Recognition of a DUF86 domain-containing protein by a nanobody

A tryptophan sat in a loop of the target, a DUF86 domain-containing protein from Catalimonadaceae, beside helices that mixed hydrophobic side chains with polar and acidic ones. A nanobody directed at this site was altered by a script, each mutant being made from the best design so far, the working design, and compared with it. All structures and binding outcomes described here were computed, and none was measured.

Target sequence: MKEEDQYHLNNIANYISEIESYVQGMEYQDFQGEEEVRMTVVENLQHIGQAASLLSEDFTSQFTDVDYHVLDTFKAVKFDNAWEHGHEQIWSVITNDLPQFRDLIMTETERADIPEDDDLMEQ

Starting nanobody sequence: EVQLVESGGGLVQTGDSLRLSCAASGSTHWIIAMAWFRQAPGKQRELVARVRRDGSTKYADFAKVRFTISRDTAKQTVYLQMSSLRPEDTAVYYCAVLVLFNLYWGQGTQVTVSS

Residues were numbered sequentially along each chain, without an antibody numbering scheme. In the starting model, the nanobody's third binding loop, CDR3, laid Leu100 and Phe101 against a hydrophobic patch around target Phe74 and Val93. From CDR1, Trp30 rested on a neighbouring surface that included the target's own Phe101. From CDR2, Arg52 and Arg53 formed salt bridges with target Glu88 and Asp97, respectively.

The first mutant had phenylalanine in place of Leu98, a CDR3 residue that lay against target Gln89. Predicted binding was greatly reduced. No reliable arrangement of the complex emerged, perhaps because the rigid ring could not fit where the leucine had.

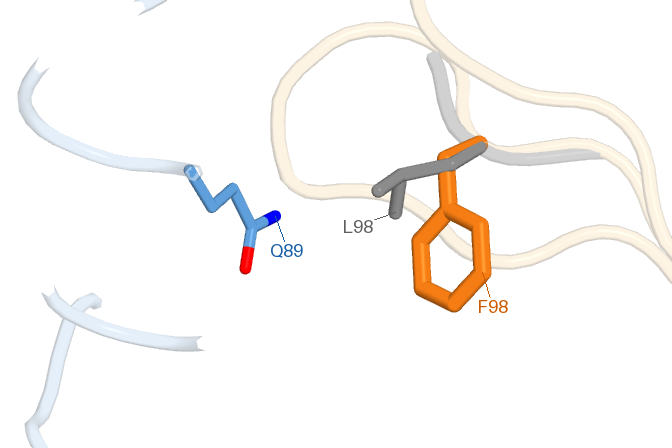
Phenylalanine (orange) in place of nanobody Leu98 (gray), with target Gln89 in blue. In every panel, a dashed line is a polar contact in that particular model; the description keeps to bonds found in a majority of the models.

Methionine was then put in place of Ile32, in CDR1, which only grazed target Gln89, Val93 and Asp97. Predicted binding was essentially unchanged, and the change was not kept. The methionine settled against Gln89 and Asp97, and CDR3 made additional contacts, but this extra packing apparently brought little net benefit.

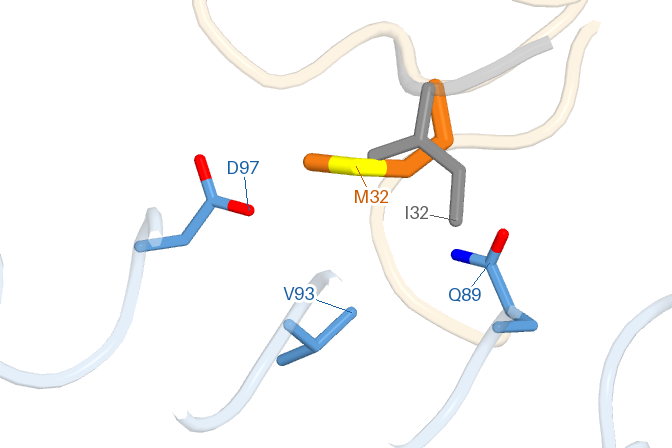
Methionine in place of nanobody Ile32, with target Gln89, Val93 and Asp97.

Another mutant carried alanine in place of Val99, a CDR3 residue in marginal contact with target Val70. This was predicted to be very damaging, and the nanobody could no longer be placed with confidence. So slight a contact did not explain the loss; the valine may have helped to shape its own loop.

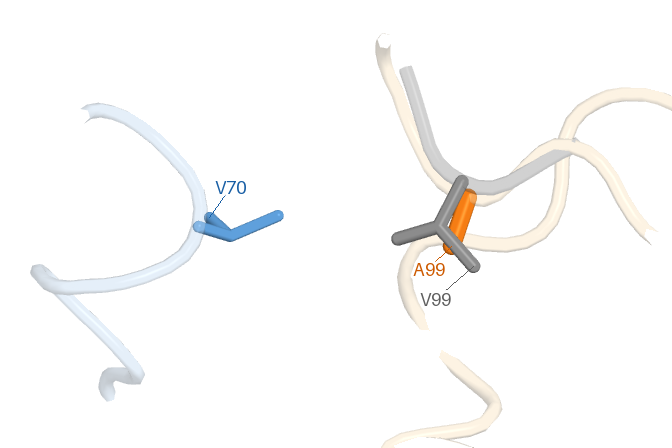
Alanine in place of nanobody Val99, with target Val70.

Isoleucine was tried in place of Leu100, in CDR3. The leucine touched target Val70, Phe74, Val93 and Asp97, and its backbone formed a hydrogen bond with target Gln89. The change was predicted to improve binding, and this mutant became the working design. Isoleucine retained all those contacts and also reached target Phe101. Elsewhere, nanobody Trp30 gained a hydrogen bond to the backbone of target Val66, and nanobody Val99 rested more fully on Val70. Moving the side chain's branch nearer the backbone probably gave a closer fit with no loss of hydrophobic character.

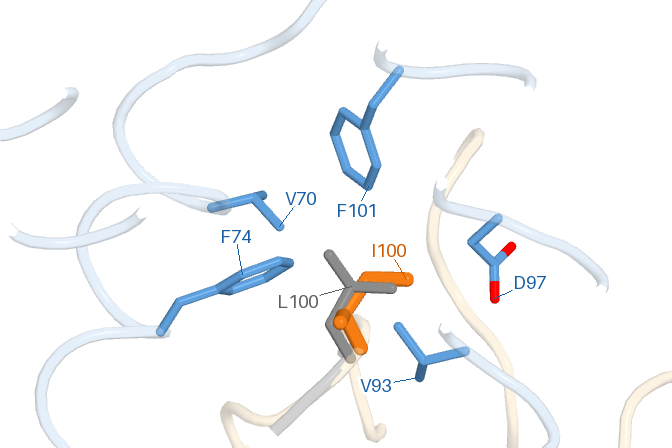
Isoleucine in place of nanobody Leu100, with target Val70, Phe74, Val93, Asp97 and Phe101.

Phenylalanine in place of Leu98 was tested again in this new background, where the leucine leaned on the target's loop tryptophan, Trp83. Predicted affinity was far lower, with no dependable model of the complex. The same result in both backgrounds suggested that the position had little room for an aromatic ring.

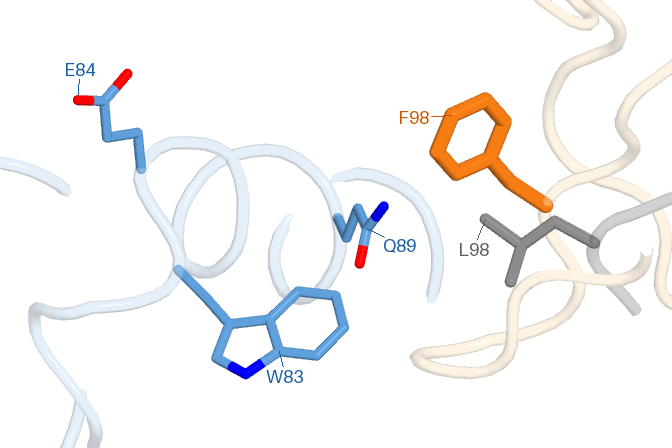
Phenylalanine in place of nanobody Leu98, with target Trp83, Glu84 and Gln89.

The next mutant had aspartate in place of Arg53, the CDR2 residue that formed a salt bridge with target Asp97. The change was expected to hurt badly, and the binding geometry became uncertain. Reversing the charge presumably turned an attraction into a repulsion between carboxylates.

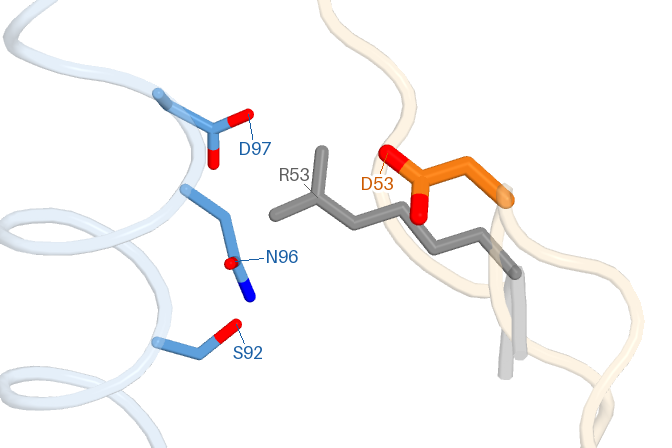
Aspartate in place of nanobody Arg53, with target Ser92, Asn96 and Asp97.

In CDR1, phenylalanine was put in place of Trp30. Besides its hydrogen bond to the backbone of target Val66, the tryptophan covered target Val70, Asp97, Gln100, Phe101 and Leu104. Predicted binding was reduced. The smaller ring touched only target Phe101, and nanobody His29 lost a hydrogen bond to Gln100. Phenylalanine lacks both the breadth of the indole and its NH donor, and either deficit could have mattered.

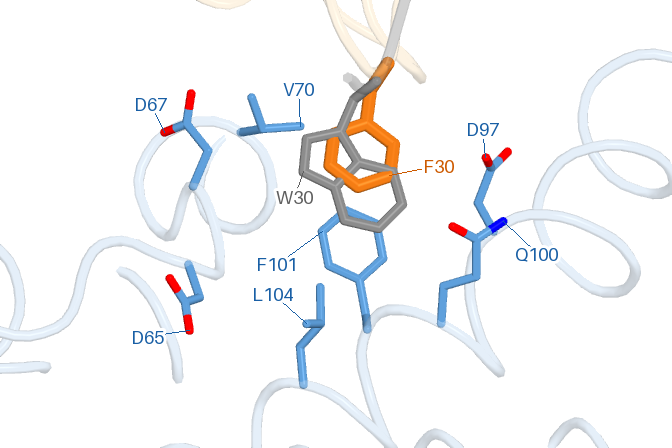
Phenylalanine in place of nanobody Trp30, with target residues including Val70, Asp97, Gln100, Phe101 and Leu104.

Phenylalanine was also tried in place of Ala33, a CDR1 residue in contact with target Trp83. It was predicted to be tolerated, without advantage, and was not carried forward. The new ring still met Trp83, but nanobody Ala35 lost its contact there, and nanobody Arg50 and Arg52 lost salt bridges to target Glu84. Whatever the larger side chain offered may have been offset by these losses.

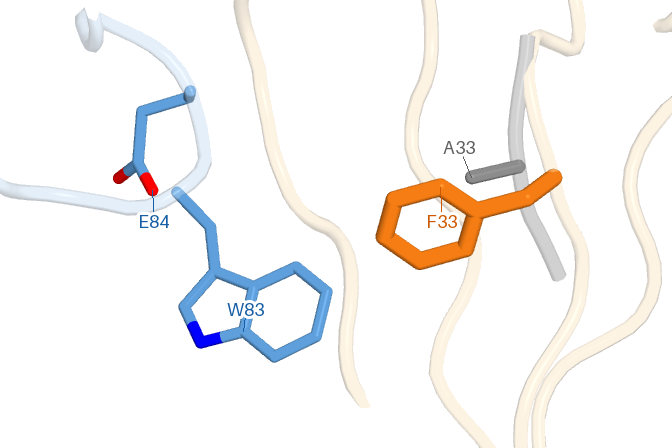
Phenylalanine in place of nanobody Ala33, with target Trp83 and Glu84.

Proline was introduced in place of Val99, which in the working design lay against target Val70. This was predicted to impair binding severely, and no convincing complex was obtained. Proline restricts the backbone and removes its NH, so it may have distorted CDR3 just ahead of the residues that met the hydrophobic patch.

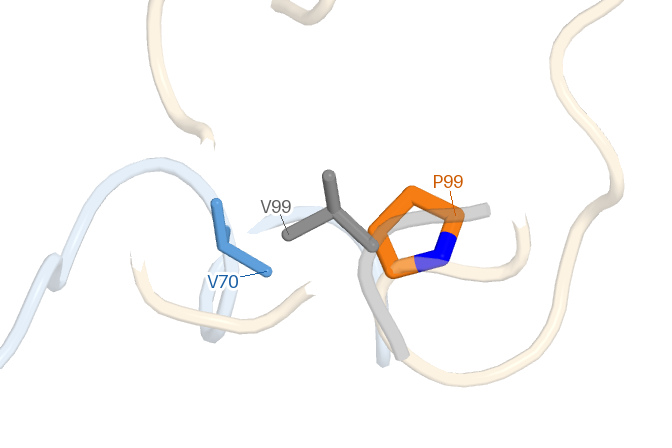
Proline in place of nanobody Val99, with target Val70.

A further CDR3 mutant had tyrosine in place of the nanobody's Phe101, whose ring was surrounded by target Leu45, Phe74, Val77, Gln89, Ile90 and Val93. Predicted affinity was much lower, and the nanobody's position could not be established. The only addition was a hydroxyl group, which probably found neither space nor a hydrogen-bonding partner in this largely nonpolar pocket.

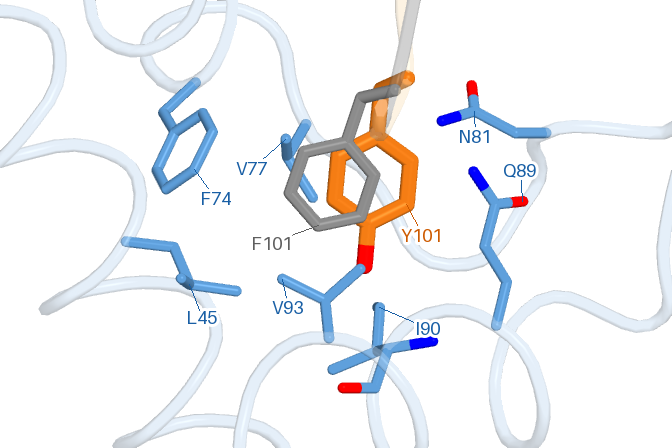
Tyrosine in place of nanobody Phe101, with target residues including Leu45, Phe74, Val77, Ile90 and Val93.

Asparagine was put in place of Ile32, the CDR1 residue that lightly brushed target Gln89, Val93 and Asp97. Predicted binding was greatly improved, and the change joined Ile100 in the working design. The asparagine formed a hydrogen bond with Gln89, as did nanobody Arg52, while nanobody Phe101 and Leu103 gained contacts with target His85 and Glu84, respectively. The hydrogen bonds from nanobody Ser27 and His29 to target Asp67 and Gln100 were lost, along with the salt bridge from nanobody Arg50 to Glu84. Since methionine had touched Gln89 without benefit, the likely advantage was a short amide able to pair with the glutamine, although the surrounding adjustments may have contributed.

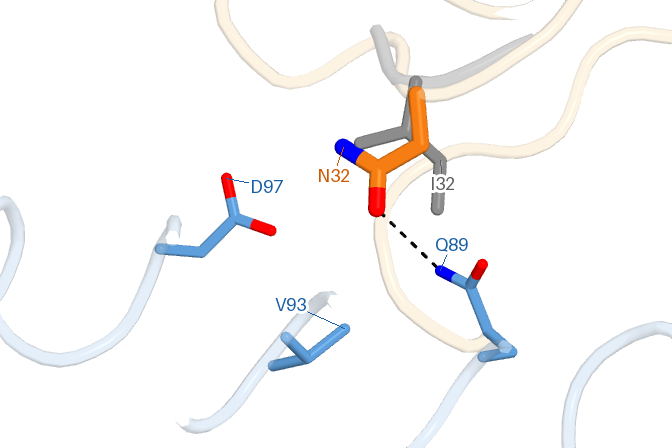
Asparagine in place of nanobody Ile32, with target Gln89, Val93 and Asp97.

Histidine was then tried in place of Arg50, a CDR2 residue that now simply rested on target Trp83. Predicted binding stayed about the same, and the arginine was retained. Histidine made the same contact, which suggested that the position supplied a surface for the indole and had little need of a full positive charge.

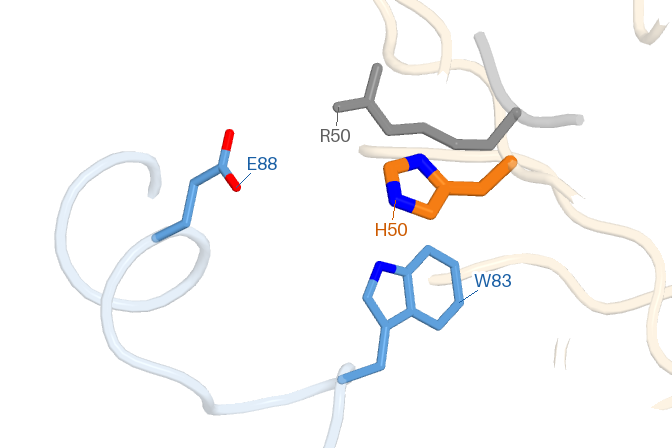
Histidine in place of nanobody Arg50, with target Trp83 and Glu88.

Another mutant had valine in place of the nanobody's Phe101, which now contacted target His85 as well as Leu45, Phe74, Val77, Gln89, Ile90 and Val93. The change was predicted to be highly damaging. Valine touched only Phe74 and Val77, although its backbone formed a hydrogen bond with His85. It probably left much of the pocket empty. Together with the tyrosine result, this pointed to a need for a side chain both large and nonpolar.

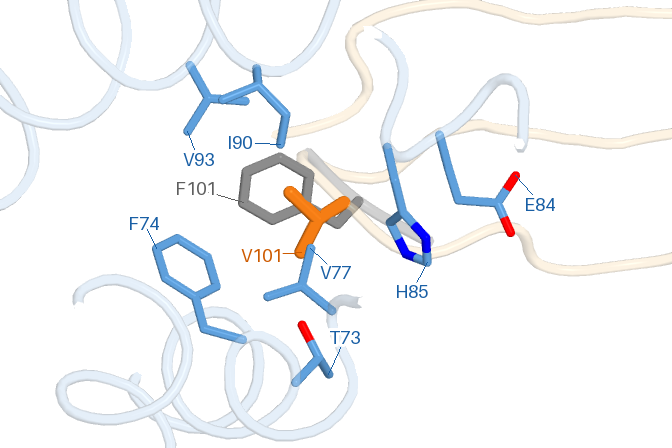
Valine in place of nanobody Phe101, with target residues including Phe74, Val77, His85, Ile90 and Val93.

Glutamine was put in place of Trp30, which still bonded to the backbone of target Val66 and lay across target Asp97, Gln100, Phe101 and Leu104. Predicted binding was sharply reduced, and no trustworthy arrangement was found. Glutamine can donate a hydrogen bond but has no ring, whereas phenylalanine had offered a ring without a donor. The site appeared to favour the broad indole, which provides both.

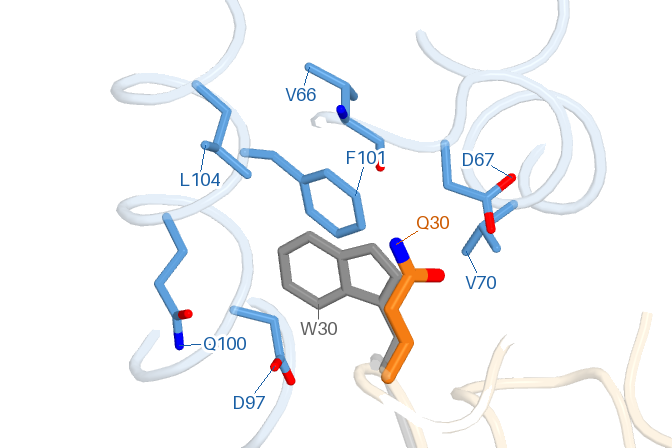
Glutamine in place of nanobody Trp30, with target residues including Val66, Asp97, Gln100, Phe101 and Leu104.

Aspartate was tested in place of Val99, whose contact with target Val70 was again slight. It was expected to hurt greatly, and the complex was left poorly defined. A charge near hydrophobic surfaces may have been costly, but alanine and proline had also fared badly. A common explanation, which the contacts alone could not establish, was that the branched, nonpolar valine supported the conformation of CDR3.

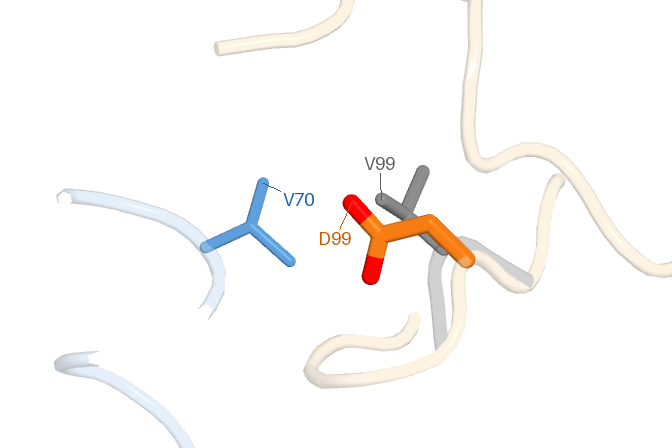
Aspartate in place of nanobody Val99, with target Val70.

Farther along CDR3, lysine was put in place of Leu103, which lay against target Trp83 and Glu84. Predicted affinity was far lower. The lysine nevertheless kept contact with Trp83 and formed a salt bridge with Glu84, while nanobody Ala96 gained a contact with Trp83 and nanobody Ala33 lost one. These contacts did not readily explain so large a loss. Possibly the ion pair failed to repay the cost of drawing charged groups out of water.

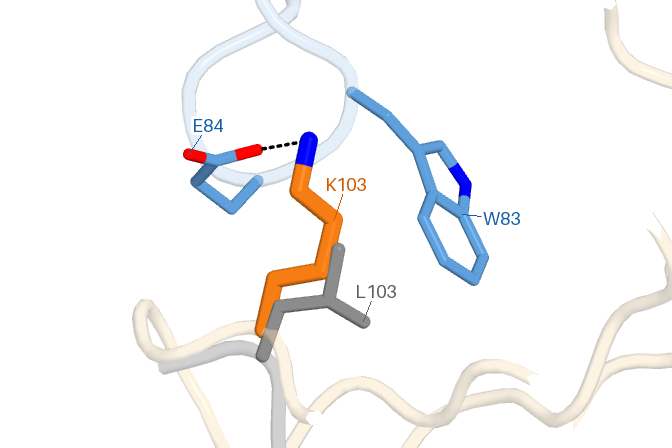
Lysine in place of nanobody Leu103, with target Trp83 and Glu84.

Glycine was tried in place of the same Leu103, beside target Trp83 and Glu84. It was predicted to impair binding strongly. The glycine made no consistent contact with the target. Nanobody Phe37 and Ala96 gained contacts with target Ala82 and Trp83, respectively, but nanobody Asn32 lost its hydrogen bond to target Gln89, and nanobody Leu98 no longer met Glu84. Both changes at this position suggested that leucine's nonpolar bulk helped to seat the target loop.

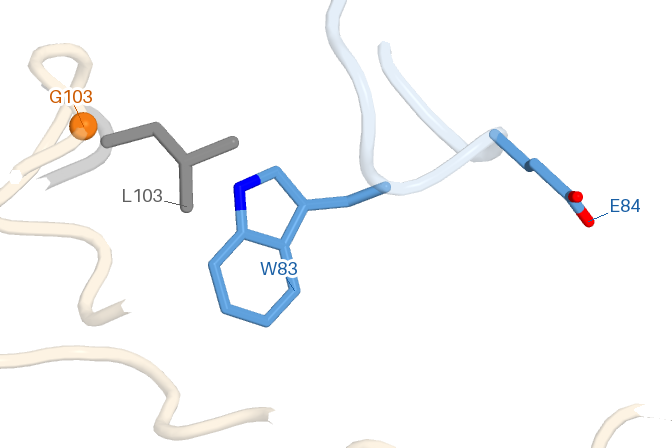
Glycine in place of nanobody Leu103, with target Trp83 and Glu84.

The best design overall carried isoleucine in place of Leu100 and asparagine in place of Ile32. Its predicted binding was greatly improved over that of the starting nanobody, although the interface was modelled with only moderate confidence.

Final nanobody sequence: EVQLVESGGGLVQTGDSLRLSCAASGSTHWINAMAWFRQAPGKQRELVARVRRDGSTKYADFAKVRFTISRDTAKQTVYLQMSSLRPEDTAVYYCAVLVIFNLYWGQGTQVTVSS

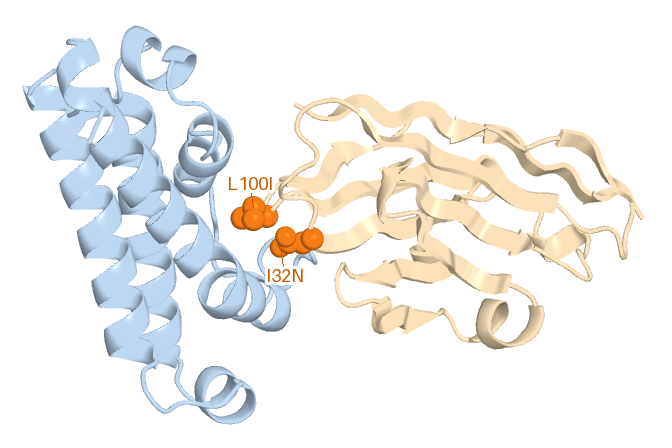
The whole final complex, with the target in pale blue, the nanobody in pale orange and its changed side chains, Asn32 and Ile100, as orange spheres.

The predictions favoured a binder with closely fitted hydrophobic side chains on the target's helices: phenylalanine at nanobody position 101 in the pocket around target Phe74, isoleucine at 100 beside it, and tryptophan at 30 against target Phe101 and Leu104. They also favoured matched polar partners, with asparagine at nanobody position 32 for target Gln89 and arginine at 53 for target Asp97. Leucines at nanobody positions 98 and 103 suited the loop bearing target Trp83, and valine at 99 was preferred to every replacement tried despite its slight contact. Nanobody positions 33 and 50 accepted phenylalanine and histidine, respectively, without gain. The changes to avoid, on these predictions, were an aromatic ring at 98, a negative charge at 53, a smaller side chain at 30, a smaller or hydroxylated one at 101, and the loss of branched nonpolar bulk at 99 or 103.